Shaping a nanobody against a Roadblock/LAMTOR2 domain

The target is a Roadblock/LAMTOR2 domain-containing protein from Rhodospirillales, possibly just one domain of it. The site spans several strands, with a helix and loops alongside. All the structures here are computed, and every verdict on binding comes from a prediction of the interface rather than a measurement.

Target sequence: MALQEDVKQVMGSLLAVAQLVLKQQGALTPFGVAMTTDGEILHLAGEEGIEPAEAIERLTAACAKSAKAGDYRATAIAYDVLITHPETGEDRDAVAVNFDHRENASVIYCLPYGIAGGEVELEQPLTQQGEGRVFQNTAGGAGGPGGGGIIQP

Starting nanobody: QVQLQESGGGLVQAGGSLRLSCAASGRSISDYTMGWYRQAPGKERELVATISSIGIKFYADSVRGRFTIARDNAKNTVYLQMNSLNPEDTAVYYCNAAPPGGTGPGGEQYWGQGTQVTVSS

In silico complex, binder last:
Amino acid sequence: MALQEDVKQVMGSLLAVAQLVLKQQGALTPFGVAMTTDGEILHLAGEEGIEPAEAIERLTAACAKSAKAGDYRATAIAYDVLITHPETGEDRDAVAVNFDHRENASVIYCLPYGIAGGEVELEQPLTQQGEGRVFQNTAGGAGGPGGGGIIQP
Amino acid sequence: QVQLQESGGGLVQAGGSLRLSCAASGRSISDYTMGWYRQAPGKERELVATISSIGIKFYADSVRGRFTIARDNAKNTVYLQMNSLNPEDTAVYYCNAAPPGGTGPGGEQYWGQGTQVTVSS
């Protein structure tokens, strides 16, 4: 199983969409990407007209349902956040991505961005341990020590 | 074992400002999601703001634009700057530290004793 390759493919597809939407709209509403067990990339639209937090919850629940059914091997949910950058102390807009993989990897990637002159610049990701809500057969999959290090996209 | 101690509460007139502090001891908070919650008499405790270990911030709609959460890992302290206060902000404010990867119920979380904020009209 090529976990690192799956991260690159899923994140690559997801961030391309995020960058396009940010360029066109100046903001990002929640959406997702899933990788099927045979490696196909599917795009998952977030529900319109609801709060972003609720859209994220519904996307997460839908991904978890399909993962339990054996349909997906990886999922990623992208959304817009405000951060205080841990190194600079600056408030920044960022794309947050909840990435989950059936090999018990769960990571939140956070990519600060700027929009200047109609161009979107995504910066190097910050990472933290994810919540492990998508591929859990038992509680605590993402919290277990077997998750290894954080994998960079 | 994290111990949390809030300070900075008090009585303030509507339109005023307060800054709450939450000093943590026993363990570094650098890997924790830190949060502020509040509870008015007869109401359930509600989320006010959180800040994750990498700086992701979340605010309740009722405080967005008026309150700012900040963390200072070197001082092991989290802050809540509260501006444009109104009487509906009157509550006991609690500091919370949640483990990496979640703030949900049943996780290992730590709470402070709370600090009273009273906003007079």

Residues are numbered sequentially along each chain, not by an antibody scheme. The nanobody initially docks through CDR2. Its G55 and K57 pair backbone to backbone with target T84 and L82, and K57 forms a salt bridge with target D91. Its I54 and I56 supply packing, while S52 hydrogen-bonds to target Q128. Mutations are always in the nanobody, and each round starts from the best design so far, the parent.

We begin with G102I, at a CDR3 glycine with no steady target contact. The predicted effect on binding is strongly favorable. The isoleucine packs against target Y79 and I108, and the pose shifts: nanobody F58 gains target P52, I56 and Y79, while nanobody I54 lets go of C110, L126 and T127. Covering this hydrophobic patch probably gives the nanobody a second anchor. This variant becomes the parent.

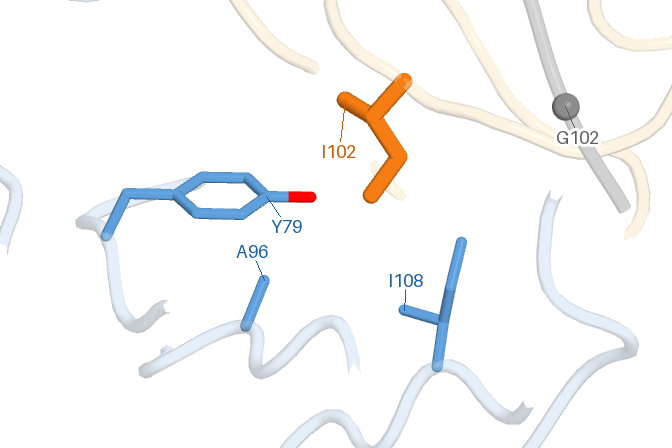
G102I near target Y79, A96 and I108, with the old side chain gray, the new one orange and target residues blue. Dashes in these pictures mark polar contacts in a single prediction; the text follows the consensus of the predictions, so the two can differ.

Next come G55N and T103I. The glycine pairs with the backbone of target T84, and the threonine only grazes target I56 and Y79. With both included, the nanobody is expected to outbind the parent. N55 keeps the pairing and adds packing on T84. I103 rests against target I56 and Y79, and the backbones of I102 and I103 now hydrogen-bond to target E131. Either mutation could be responsible, and both carry forward into the new parent.

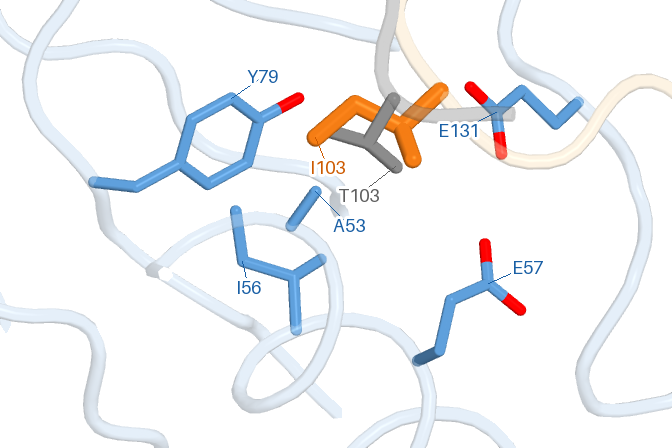
T103I near target I56, Y79 and E131.

The third round combines I56D and F58L. Nanobody I56 lies against target V81, I83, C110 and Q128, and F58 against target P52, A53, I56, Y79 and V81. The pair is expected to weaken the complex greatly, and the parent stays. No reliable pose emerges. Burying a carboxylate is probably costly, and leucine may underfill the ring's space, but the two effects cannot be separated.

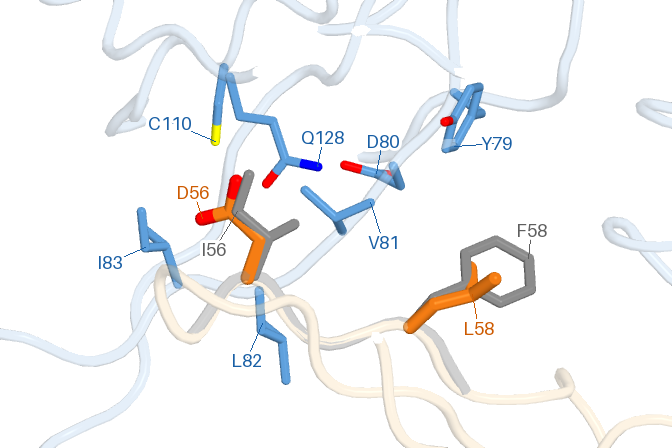
I56D and F58L near target Y79, V81, I83 and C110.

I56V trims that same isoleucine by one carbon. Predicted binding stays put, and the mutation is not kept. Valine still reaches target V81, I83 and C110, though not Q128, and nanobody I102 picks up V81. A branched aliphatic side chain of either size seems sufficient.

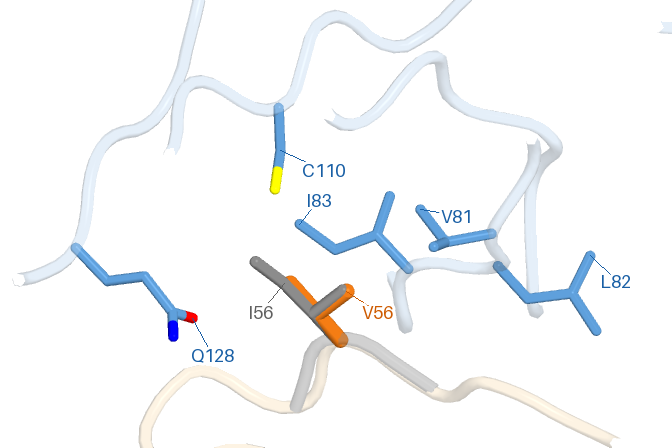
I56V near target V81, I83, C110 and Q128.

Y59E replaces a tyrosine that leans on target L82. Its effect on modelled binding is severely detrimental, with no dependable pose. Glutamate is presumably a poor cover for leucine, and it may also be repelled by target D91.

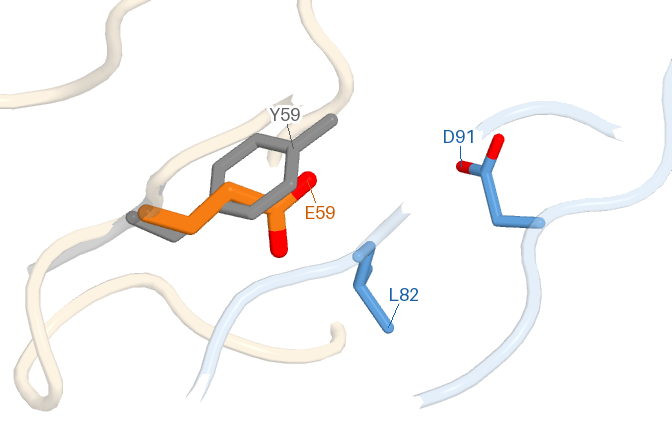
Y59E near target L82 and D91.

The next round pairs F58K, at the ring between the target's helix and strand, with G101F, at a glycine that skims target I108, Q128, Q129 and E131. This variant is predicted to fall far short of the parent, and its placement is uncertain. A charge in the hydrophobic patch or a bulky ring in CDR3 could each explain that.

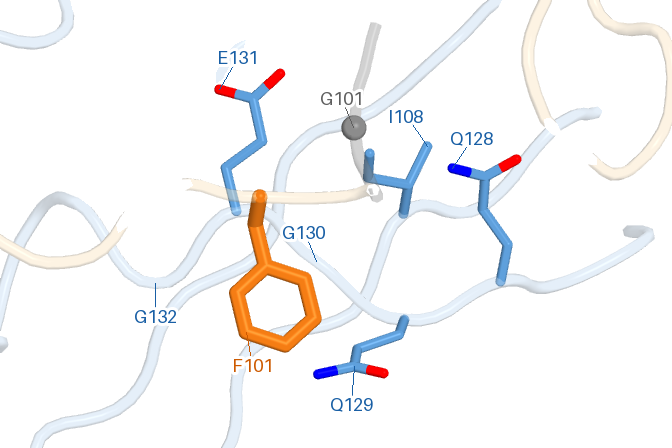
G101F near target I108, Q128, Q129 and E131.

S52R changes the serine that hydrogen-bonds to target Q128. It is expected to weaken the complex sharply. Arginine hydrogen-bonds to target Y79 and packs on I108, while nanobody I102 loses both residues. Nanobody S53 takes over the bond to Q128, but S62 loses its bond to target E51. The long side chain appears to evict the CDR3 anchor.

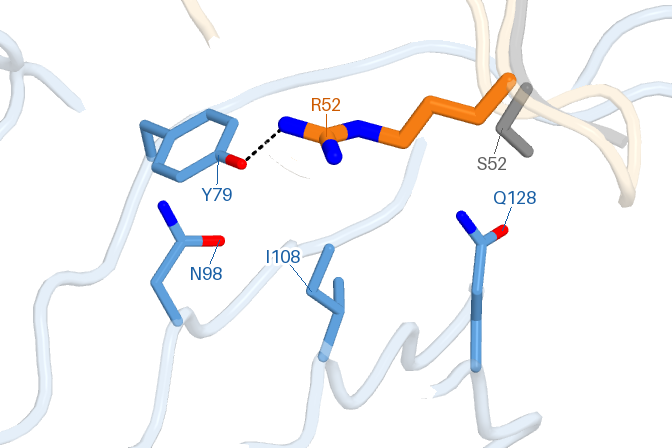
S52R near target Y79, I108 and Q128.

Then I54S, at a residue packed on target Q128, is combined with F58L in the patch around target Y79 and V81. Predicted binding drops steeply, and the model finds no convincing pose. Both variants containing F58L fare badly, which casts suspicion on it, though it is never tested alone.

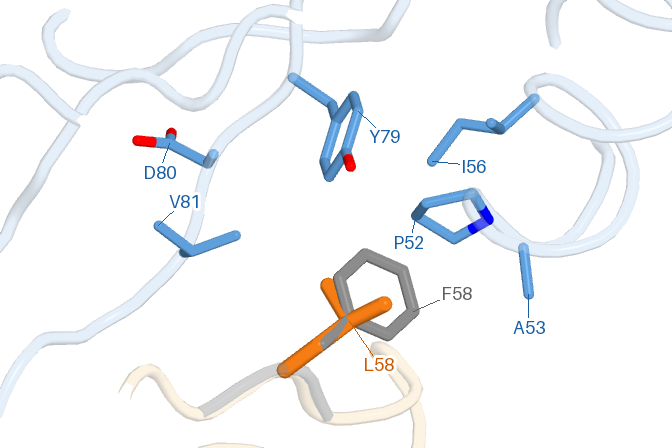
F58L near target P52, I56, Y79 and V81.

F58W tries a larger ring against target P52, A53, I56, Y79 and V81. The computed effect on binding is detrimental. Tryptophan retains only A53, nanobody D61 and S62 lose their backbone bonds to target E51, and I103 comes off target I56. The space seems to fit phenylalanine closely, so a larger ring disturbs its neighbors.

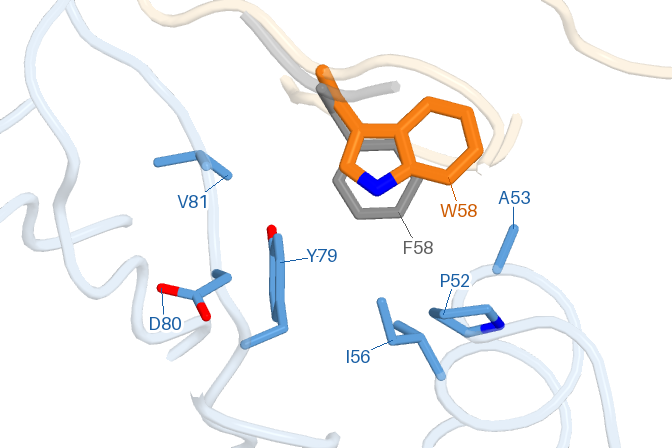
F58W near target P52, A53, I56 and Y79.

I56F comes together with G104S. The isoleucine sits on target V81, I83, C110 and Q128, while the glycine brushes E57, E131 and R133. With these included, the nanobody should underperform the parent in predicted binding. F56 trades target V81 for L126, leaving V81 to nanobody I102, and S104 makes little contact. The ring may fit less well, or CDR3 may need its glycine; the contacts do not settle it.

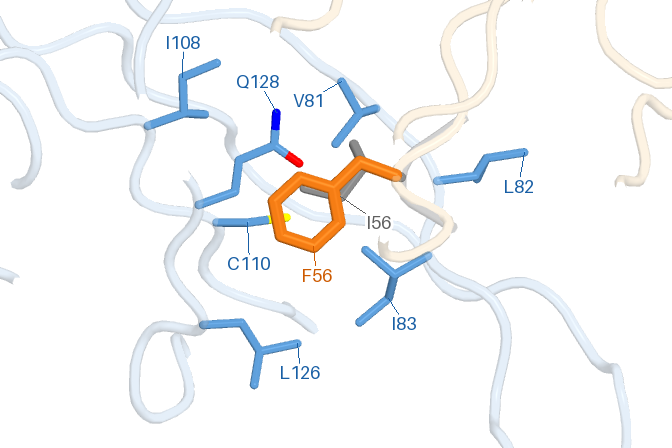
I56F near target V81, I83, C110 and L126.

S52L and I102S alter the serine bonded to target Q128 and the isoleucine on Y79 and I108. They are expected to leave the complex much weaker. L52 merely packs on Q128, with nanobody S53 hydrogen-bonding there instead. S102 bonds to target E131 but abandons the hydrophobic patch, and I103 loses target I56 and E131. Losing the anchor is a likely cause, although leucine may contribute.

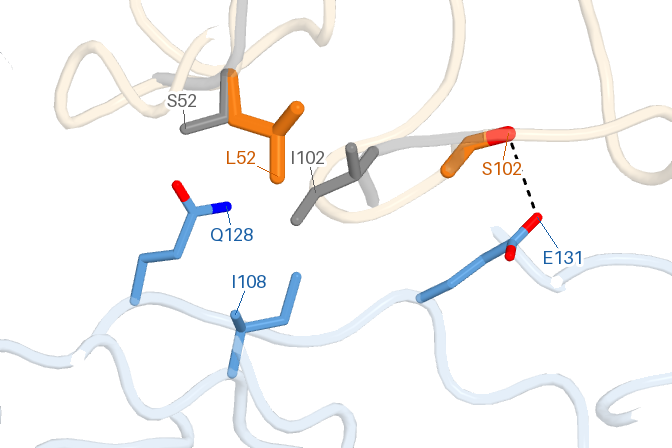
S52L and I102S near target I108, Q128 and E131.

S52N changes the partner of Q128 again, alongside G101Q at the glycine skirting target Q128, Q129 and E131. Modelled binding goes far down. Asparagine keeps the hydrogen bond and Q101 hardly meets the target, yet nanobody I102 slips off target I108 and K57 loses its packing on D91. Extra bulk at either position may unseat the loops.

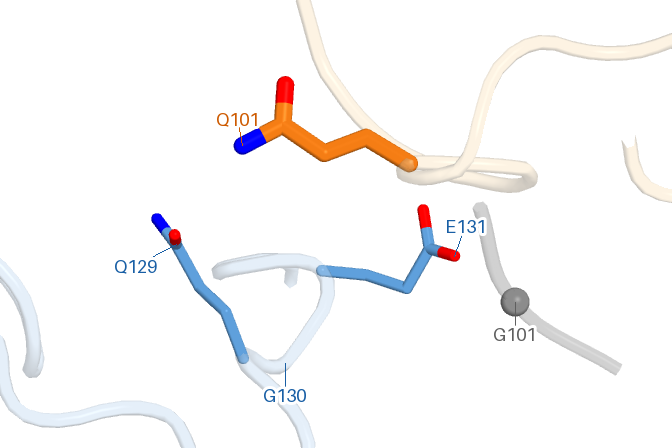
G101Q near target Q129, G130 and E131.

I103D replaces the isoleucine that covers target I56 and Y79 and bonds through its backbone to E131. The predicted effect is unfavorable. The pose shifts, aspartate only grazes target Q129, and nanobody I102 loses Y79, I108 and E131. An acid probably suits neither the hydrophobic surface nor the nearby glutamates, and the two isoleucines seem to hold CDR3 in place together.

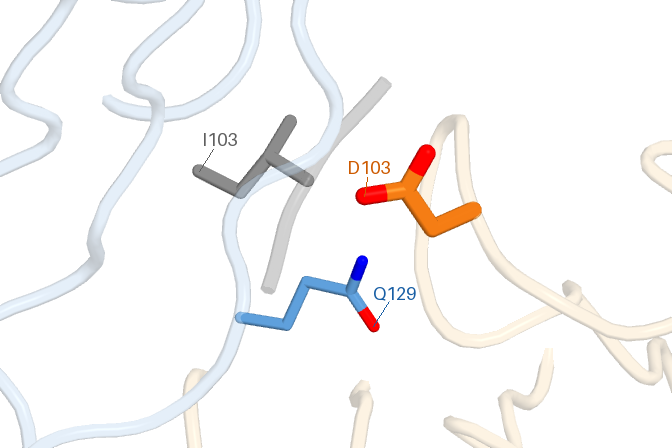
I103D near target Q129.

N55Q lengthens the residue paired with target T84, and G101D changes the glycine beside target Q129 and E131. Together they are expected to bind less well than the parent. Q55 preserves the T84 contacts, but D101 barely reaches E131, the backbone bonds from I102 and I103 to E131 disappear, and S62 releases target E51. Repulsion between D101 and E131 is plausible, though not isolated.

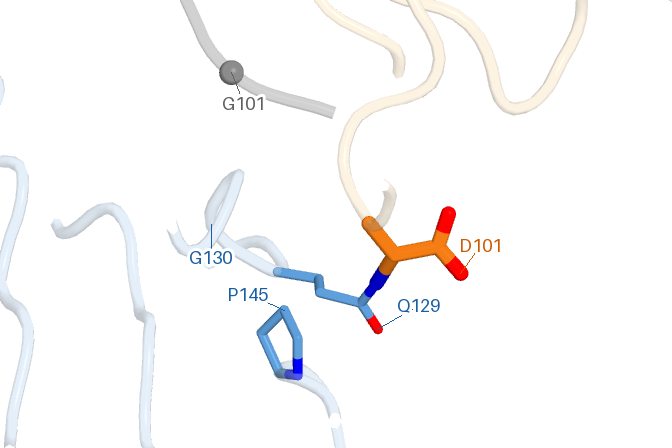
G101D near target Q129 and G130.

N55R changes the partner of T84 on its own. It is expected to leave the complex essentially unchanged and is not kept. Arginine maintains the pairing and packing, although nanobody S62 loses target E51. This position is probably tolerant because its hydrogen bond uses the backbone.

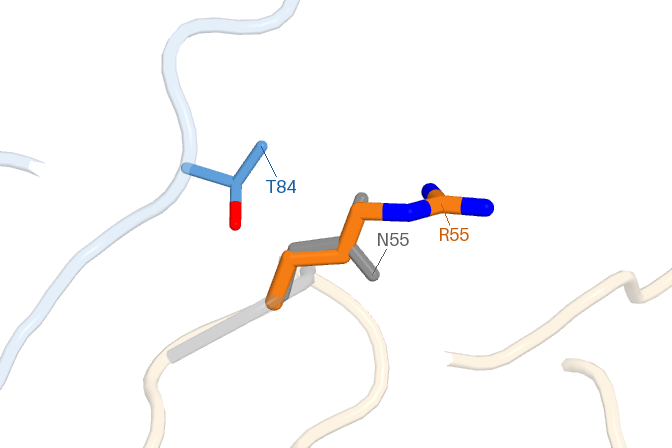
N55R near target T84.

N55G and I103G remove the side chains resting on target T84 and on target I56 and Y79, respectively. Predicted binding plunges, and no trustworthy pose remains. Earlier designs dock with G55, so I103G is the likelier cause, through lost packing or a floppier loop, though both may matter.

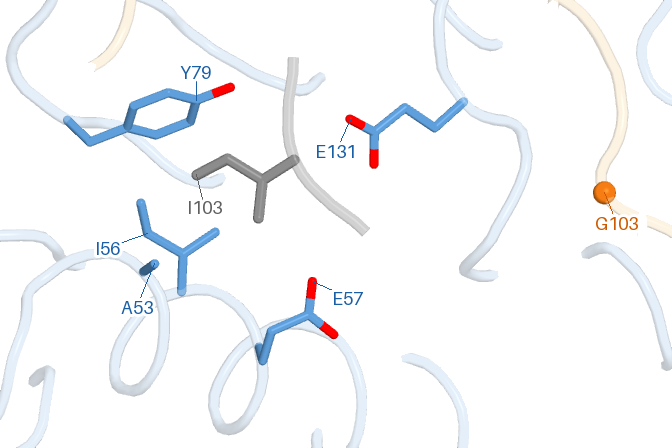
I103G near target I56, Y79 and E131.

The best design overall is the one from the second round, carrying G55N, G102I and T103I. It has a confidently modelled interface and is predicted to bind far better than the starting nanobody.

Final nanobody: QVQLQESGGGLVQAGGSLRLSCAASGRSISDYTMGWYRQAPGKERELVATISSINIKFYADSVRGRFTIARDNAKNTVYLQMNSLNPEDTAVYYCNAAPPGIIGPGGEQYWGQGTQVTVSS

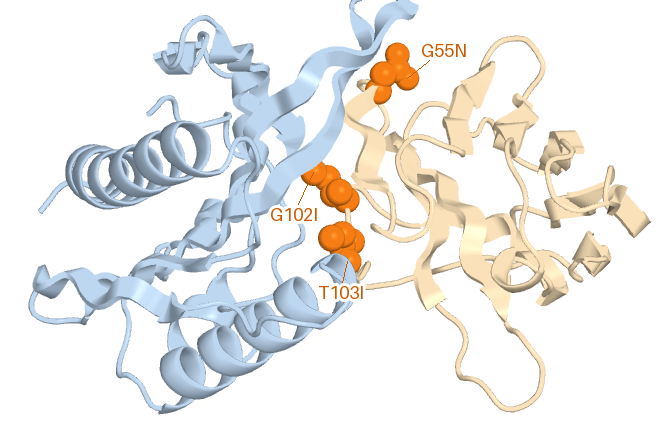
The final complex, with the target pale blue, the nanobody pale orange and the changed side chains as orange spheres.

The predictions favor a nanobody that pairs CDR2 with the target's strand at L82 and T84 and covers the adjoining hydrophobic surface. On the nanobody, that means isoleucine or valine at 56, phenylalanine at 58, tyrosine at 59, and isoleucines at 102 and 103 around target Y79, their backbones bonded to target E131. A small serine suits position 52, and asparagine or arginine suits 55. K57 and its salt bridge to target D91 remain in the best design, though the lysine is never varied. Glycine looks safest at 101, although its replacements always come with another mutation. The predictions argue against charges on the hydrophobic surface, acids near target E131, a larger ring at 58, and bulk at 52 that competes with I102.